Student: The target is a GntR C-terminal domain-containing protein from Desulfobacterales.

Target sequence: MELITAYDQMVQSARVNDGRGFYQAILDFAASGIAATKNPVLLQLIDGIMPNLRRLQYVAIALKADALEESTRYFKIIIDALETRDPEKGVAAIEAYIEAEQSFAIAALKNSPLAGYIG

Starting binder: SSEAARKAASVIRLIATDDLTPEEKRDPMEGLQELFFPNVEENPGFSDEDFDEVREALREARARVADDPELVEILDRALRRLDRIQRRARQ

In silico complex, binder last:
Amino acid sequence: MELITAYDQMVQSARVNDGRGFYQAILDFAASGIAATKNPVLLQLIDGIMPNLRRLQYVAIALKADALEESTRYFKIIIDALETRDPEKGVAAIEAYIEAEQSFAIAALKNSPLAGYIG
Amino acid sequence: SSEAARKAASVIRLIATDDLTPEEKRDPMEGLQELFFPNVEENPGFSDEDFDEVREALREARARVADDPELVEILDRALRRLDRIQRRARQ
């Protein structure tokens, strides 16, 4: 399955801290998910978030450095949602992922004065 | 010695040097600025050394992507904004 293949590539990239490979796997996952879903709510959500995802995603990946593997769980939930035809679960997982990535990136770029003054 | 400055500089350099097309670099480079600059404007803890570290990364990135006018413009805007923020912080 193309979606599961993209997920497997995502996990493998995360294990070796390959941020570019992780980013490419997310793009492949999104393309495969669009091609696989017949649910218009999910398609509309994906279409609406893609511009923000492109701006946010690579920056967040670069800031995570060696912590990419934790992000893969959201994609596992999306796969499960598609397989069980549960669009509310899929929407919730996508929104949670974007929110977590954005919150992480903001915190990483803000939190240095508190963490850095200790050395 | 702000960790935010070091991280921003590292991300700037990574985007500029990574094996991405020029089109693929534009959105992340703008996204970094959208995330970074508001926090710097609202946080007076940045030292001159922190500003210098980010400025150096922006200049290195600019040199790296010198053949893409849109990326050069994005980076020149970032350099000007960084200078404005630093001047206001010194007041």

Tutor: All structures and outcomes here are computed predictions, and none is confirmed by experiment.

Student: The first candidate is D19P, in a binder loop. D19 rests against target R20 and makes a backbone hydrogen bond to it. What happens?

Tutor: It ranks better and becomes the running best. Proline keeps the packing without the hydrogen bond, while binder D18 gains a salt bridge to target R20. Binder V11 and L14 also reach target V59 and Y58, respectively. A stiffer loop may position these residues more favorably.

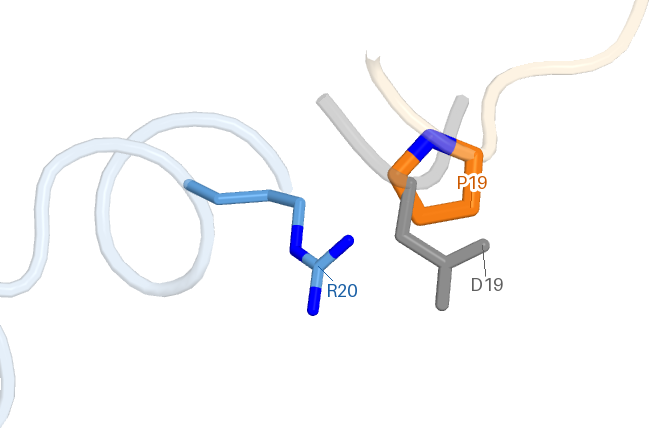
D19P beside target R20, with the old side chain gray, the new one orange and target residues blue. Here and below, any dashes link polar atoms that lie close in one sampled model; the text goes by what most predictions agree on, which may be fewer bonds.

Student: What about D18E? Besides that salt bridge, D18 packs against and hydrogen-bonds to target Y58.

Tutor: The predicted effect is negative, so aspartate stays. Glutamate retains both Y58 contacts but loses the salt bridge, perhaps because its extra length misplaces the charge.

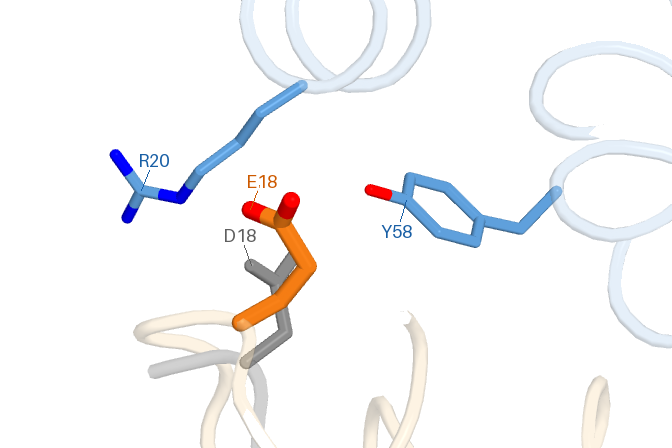
D18E with target R20 and Y58.

Student: E24Y changes a residue in the binder's second helix that has no steady target contact. Does it matter?

Tutor: It ranks far worse and is dropped. The binder can no longer be placed confidently. The ring may be too bulky, though no contacts establish that.

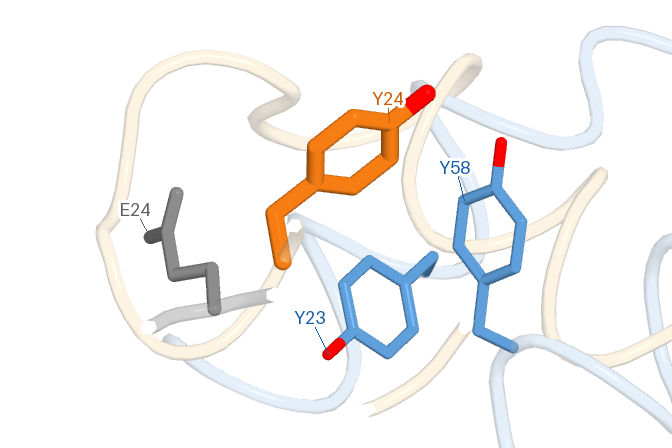
E24Y overlaid on the earlier pose, near target Y23 and Y58.

Student: In the same helix, P28 lies against target Y58. How does P28S fare?

Tutor: It is predicted to boost binding and is carried forward. Serine only grazes target R54, R55, Y58 and V59, but binder L20 and E24 now meet target Y23, while binder D18 loses its salt bridge. Removing proline may let the helix settle differently.

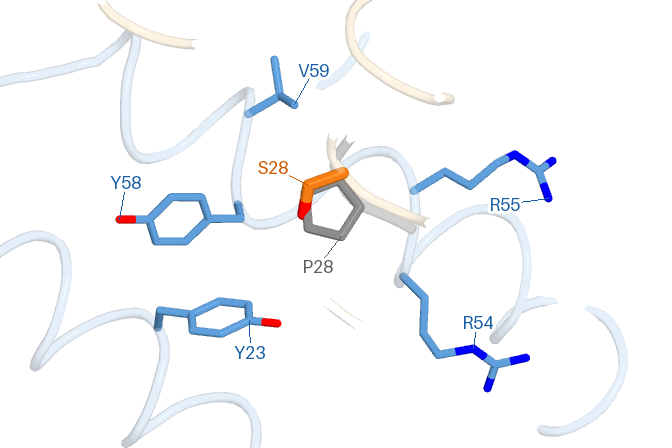
P28S among target Y23, R54, R55, Y58 and V59.

Student: With E24 now touching target Y23, what does E24V do?

Tutor: The ranking hardly moves, so glutamate remains. Valine also touches Y23, suggesting that this contact needs no charge. Binder D18 gains packing with target R20, but it and binder I15 stop packing against target Y58.

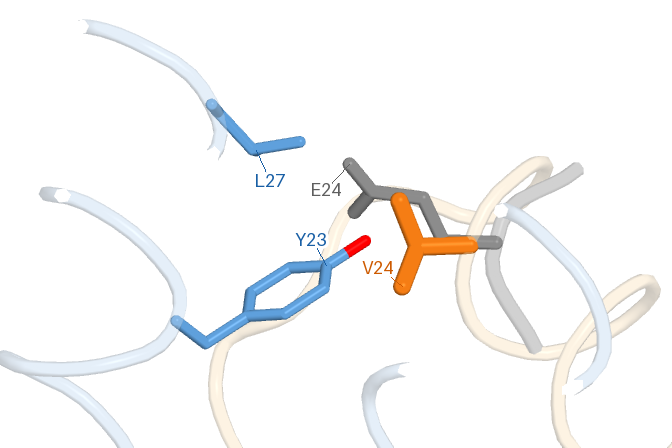
E24V near target Y23 and L27.

Student: And L20T? This loop leucine nestles against target Y23 and Y58.

Tutor: It is far inferior by the score, and leucine stays. Threonine holds no steady contact, although binder E24 gains a hydrogen bond to target Y23. It is probably too short and polar to cover those aromatic rings.

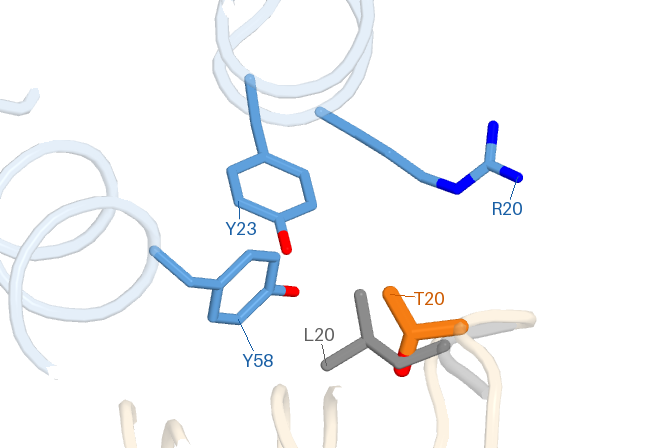
L20T with target R20, Y23 and Y58.

Student: V11, in the binder's first helix, contacts target V59, A62 and L63. What comes of V11P?

Tutor: The predicted effect is strongly negative, so it is discarded. No reliable pose emerges. Proline lacks the backbone hydrogen a helix needs, so it may distort the segment facing this hydrophobic patch.

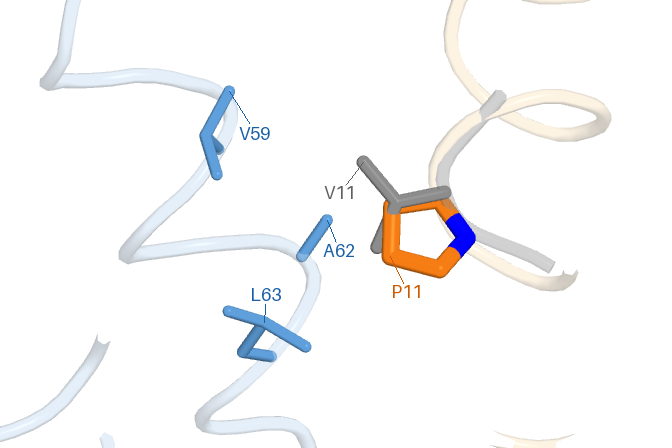
V11P facing target V59, A62 and L63.

Student: How about L32Q+N43T? L32 in the second helix touches target V59, and loop residue N43 brushes target N111.

Tutor: The pair ranks far worse and is rejected. Its placement is uncertain. Putting a polar amide against valine is a plausible cost, but neither substitution is tested alone.

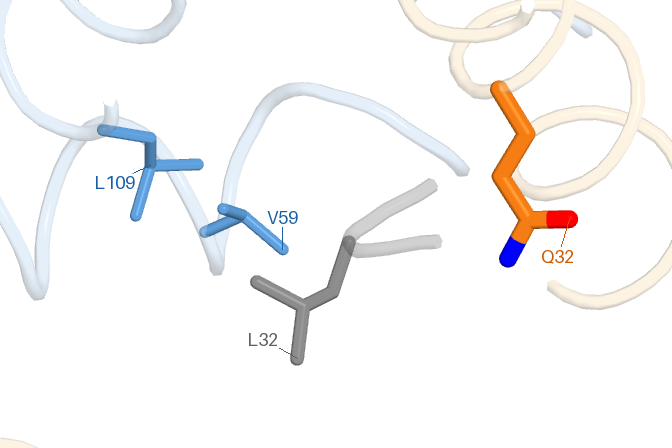
L32Q overlaid on the earlier pose, beside target V59 and L109.

Student: And N39D+N43S? N39, in the second helix, hydrogen-bonds to the backbone of target I106 and touches target K110, while N43 again starts just within reach of target N111.

Tutor: Predicted binding is about unchanged, so neither is kept. Both new residues hydrogen-bond to target N111, D39 retains the K110 contact, and binder K7 bonds to the backbone of target A108. However, binder S2 and A4 lose contacts with target N111 and L109, respectively, so gains and losses may cancel.

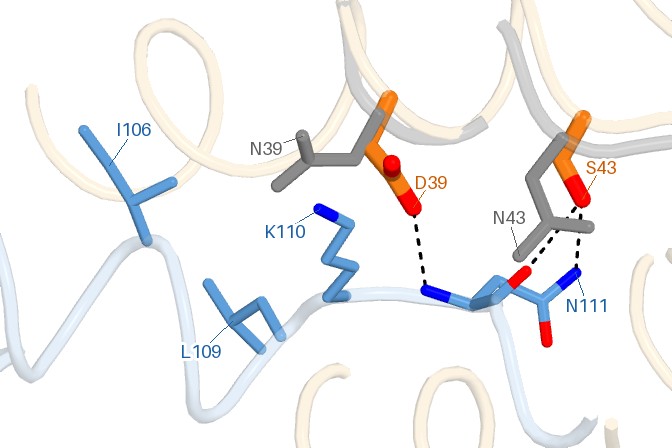
N39D+N43S with target I106, L109, K110 and N111.

Student: What does N43P do at that same glancing contact with target N111?

Tutor: It is predicted to diminish binding, and asparagine stays. Proline finds no stable partner, and binder D18 stops packing against target Y58. This loop may need more backbone freedom than proline allows.

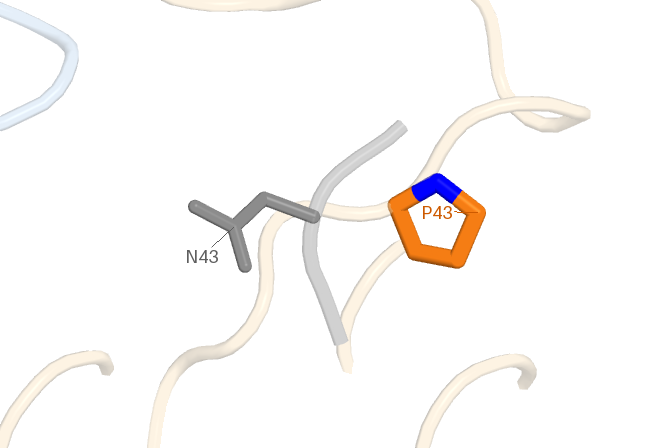
N43P with the old binder overlaid on the new pose and no target residue close enough to draw.

Student: Binder D18 still packs against and hydrogen-bonds to target Y58. What about D18M?

Tutor: It is much inferior by the score and is set aside. There is no dependable pose to inspect, but methionine lacks the carboxylate, so a polar group may matter here.

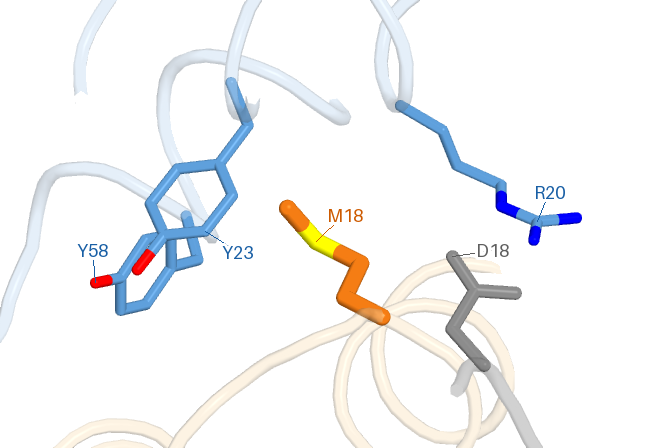
D18M near target R20, Y23 and Y58.

Student: D18E+N39Q changes that same Y58 partner along with the asparagine that meets target I106 and K110. How does it rank?

Tutor: It ranks better, and both substitutions join the running best. E18 only skims target R20 and Y58, while Q39 lies against target L109 and K110. Glutamine's reach may help, since D18E alone ranks worse. That comparison precedes P28S, though, and N39Q is never isolated, so the credit is uncertain.

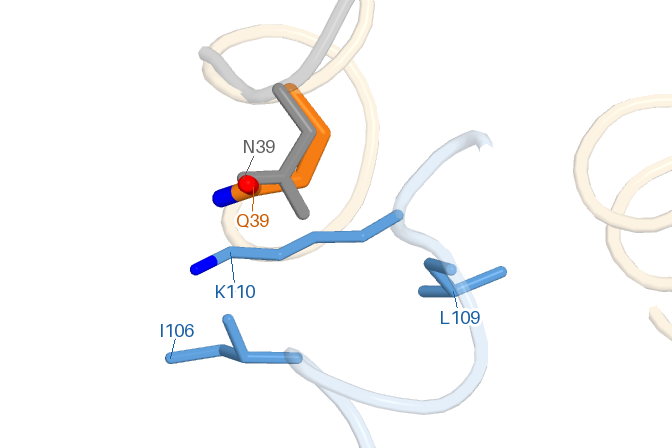
N39Q beside target I106, L109 and K110.

Student: K7 in the first helix leans on target L63 and A108. What follows from K7L?

Tutor: It is predicted to diminish binding sharply, so lysine remains. The complex has no trustworthy arrangement. Lysine's long, flexible stem and charged tip may suit this spot, but the contacts leave the cause open.

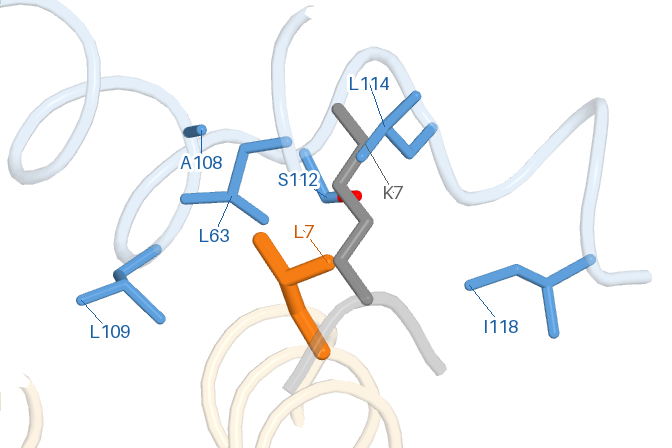
K7L with target residues including L63, A108 and L109.

Student: And D27Q+F46T? D27 in the second helix packs against target R54 and R55, forming a salt bridge with R54. Loop residue F46 scarcely reaches target N111.

Tutor: The predicted effect is negative, and neither is adopted. Q27 preserves the packing without the salt bridge, and T46 remains peripheral. Losing the charge pair is a likely cause, though the two effects cannot be separated.

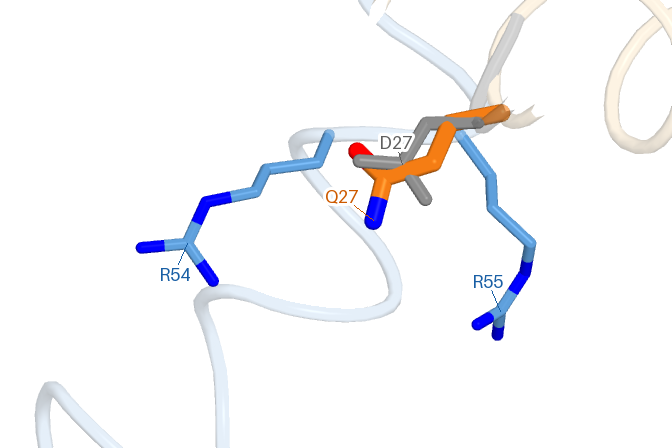
D27Q beside target R54 and R55.

Student: I15 in the first helix sits against target Y58. How does I15L compare?

Tutor: It is inferior by the score, so isoleucine stays. Leucine still meets Y58 and some contacts appear elsewhere, but binder V11 and L35 both lose target V59. The different branching may shift how the helices sit.

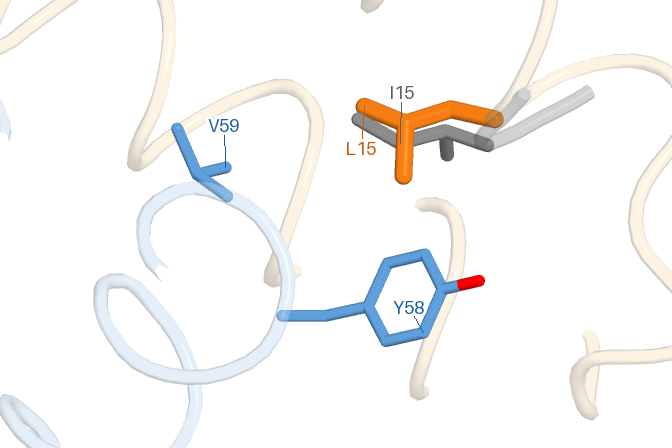
I15L with target Y58 and V59.

Student: What about S28L, where the binder's serine lightly touches target R55, Y58 and V59?

Tutor: It ranks far worse, and serine is retained. No convincing pose is found. Since proline and serine both fit, leucine is probably too large for the space.

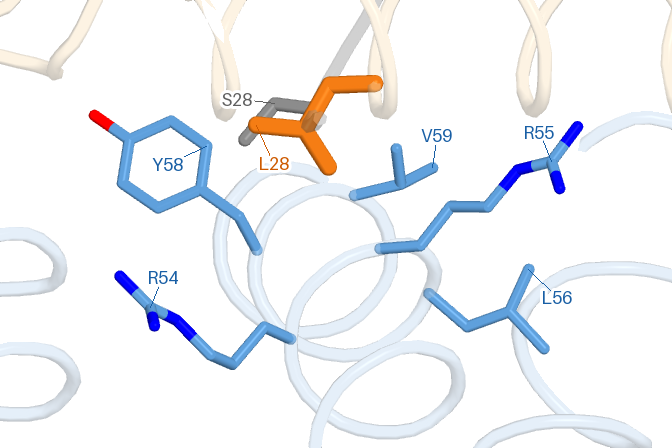
S28L among target R54, R55, L56, Y58 and V59.

Student: And L14V+E18Y? L14 in the first helix grazes target Y58 and A62, and E18 grazes target R20 and Y58.

Tutor: The predicted effect is strongly negative, so both are dropped. The binding geometry is unresolved. Valine favors helices less than leucine does, and tyrosine replaces a charge with a ring, so either could contribute.

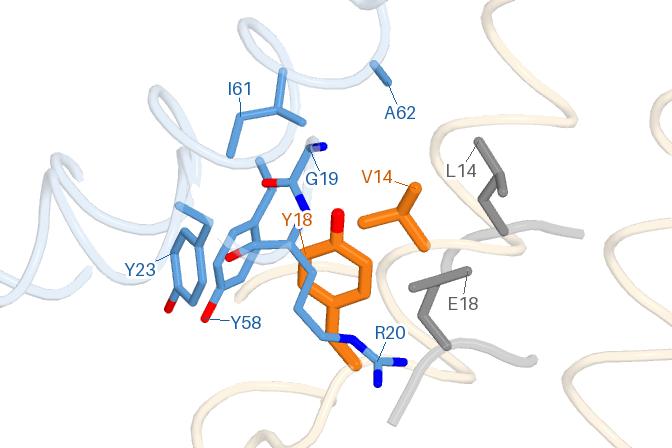
L14V+E18Y with target residues including R20, Y23, Y58 and A62.

Student: How does L32I+N43Q do? Binder L32 rests on target V59, and binder N43 now rests on target N111.

Tutor: It roughly ties with the running best, which stands. I32 keeps V59 and adds target L109, and Q43 hydrogen-bonds to the N111 backbone. Binder E30 gains target R55, while binder L35 and Q39 lose target I106 and K110, respectively. The exchange appears even.

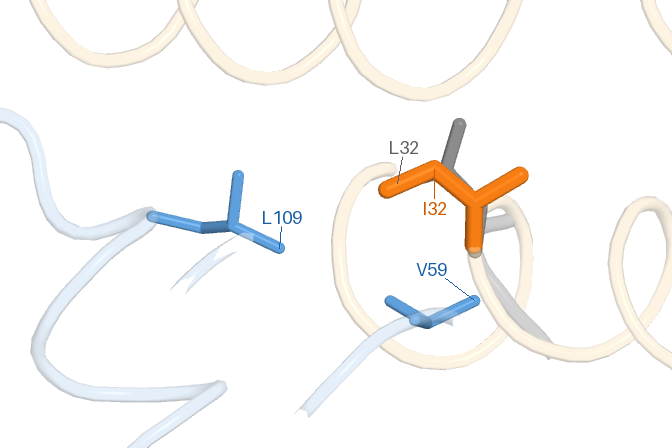
L32I beside target V59 and L109.

Student: Which design is best overall?

Tutor: The one carrying D18E+D19P+P28S+N39Q, which ranks far better than the start and has a confidently predicted interface.

Final binder: SSEAARKAASVIRLIATEPLTPEEKRDSMEGLQELFFPQVEENPGFSDEDFDEVREALREARARVADDPELVEILDRALRRLDRIQRRARQ

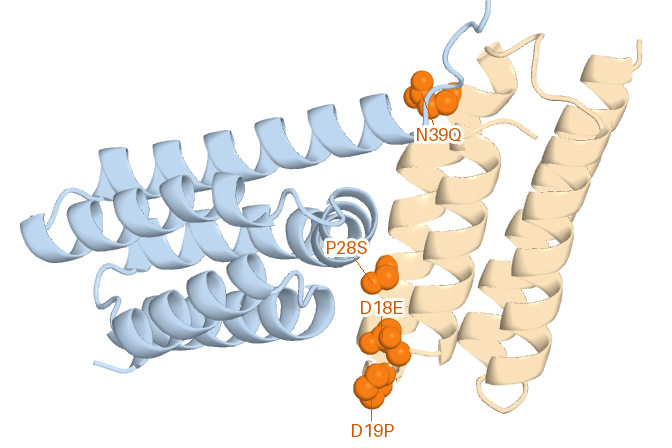
The final complex, with the target pale blue, the binder pale orange and side chains that differ from the start as orange spheres.

Student: So what does this target want from a binder?

Tutor: The predictions favor well-fitted hydrophobic side chains at the center. Binder V11, L32 and L35 gather around target V59, binder I15 and L20 cover target Y58, and L20 also reaches target Y23. Beside them, acidic binder D27 and E34 pair with target R54 and R55, while binder K7, F36 and Q39 meet the target stretch from A108 to K110.

On the binder, they also favor proline at 19, a small residue at 28, and an acid at 18, with glutamate coming out ahead only alongside Q39. They argue against proline at 11 or 43, leucine at 7, 15 or 28, methionine at 18, threonine at 20 and tyrosine at 24. Less certainly, since the evidence comes from paired substitutions, they favor keeping 27 acidic and 32 hydrophobic.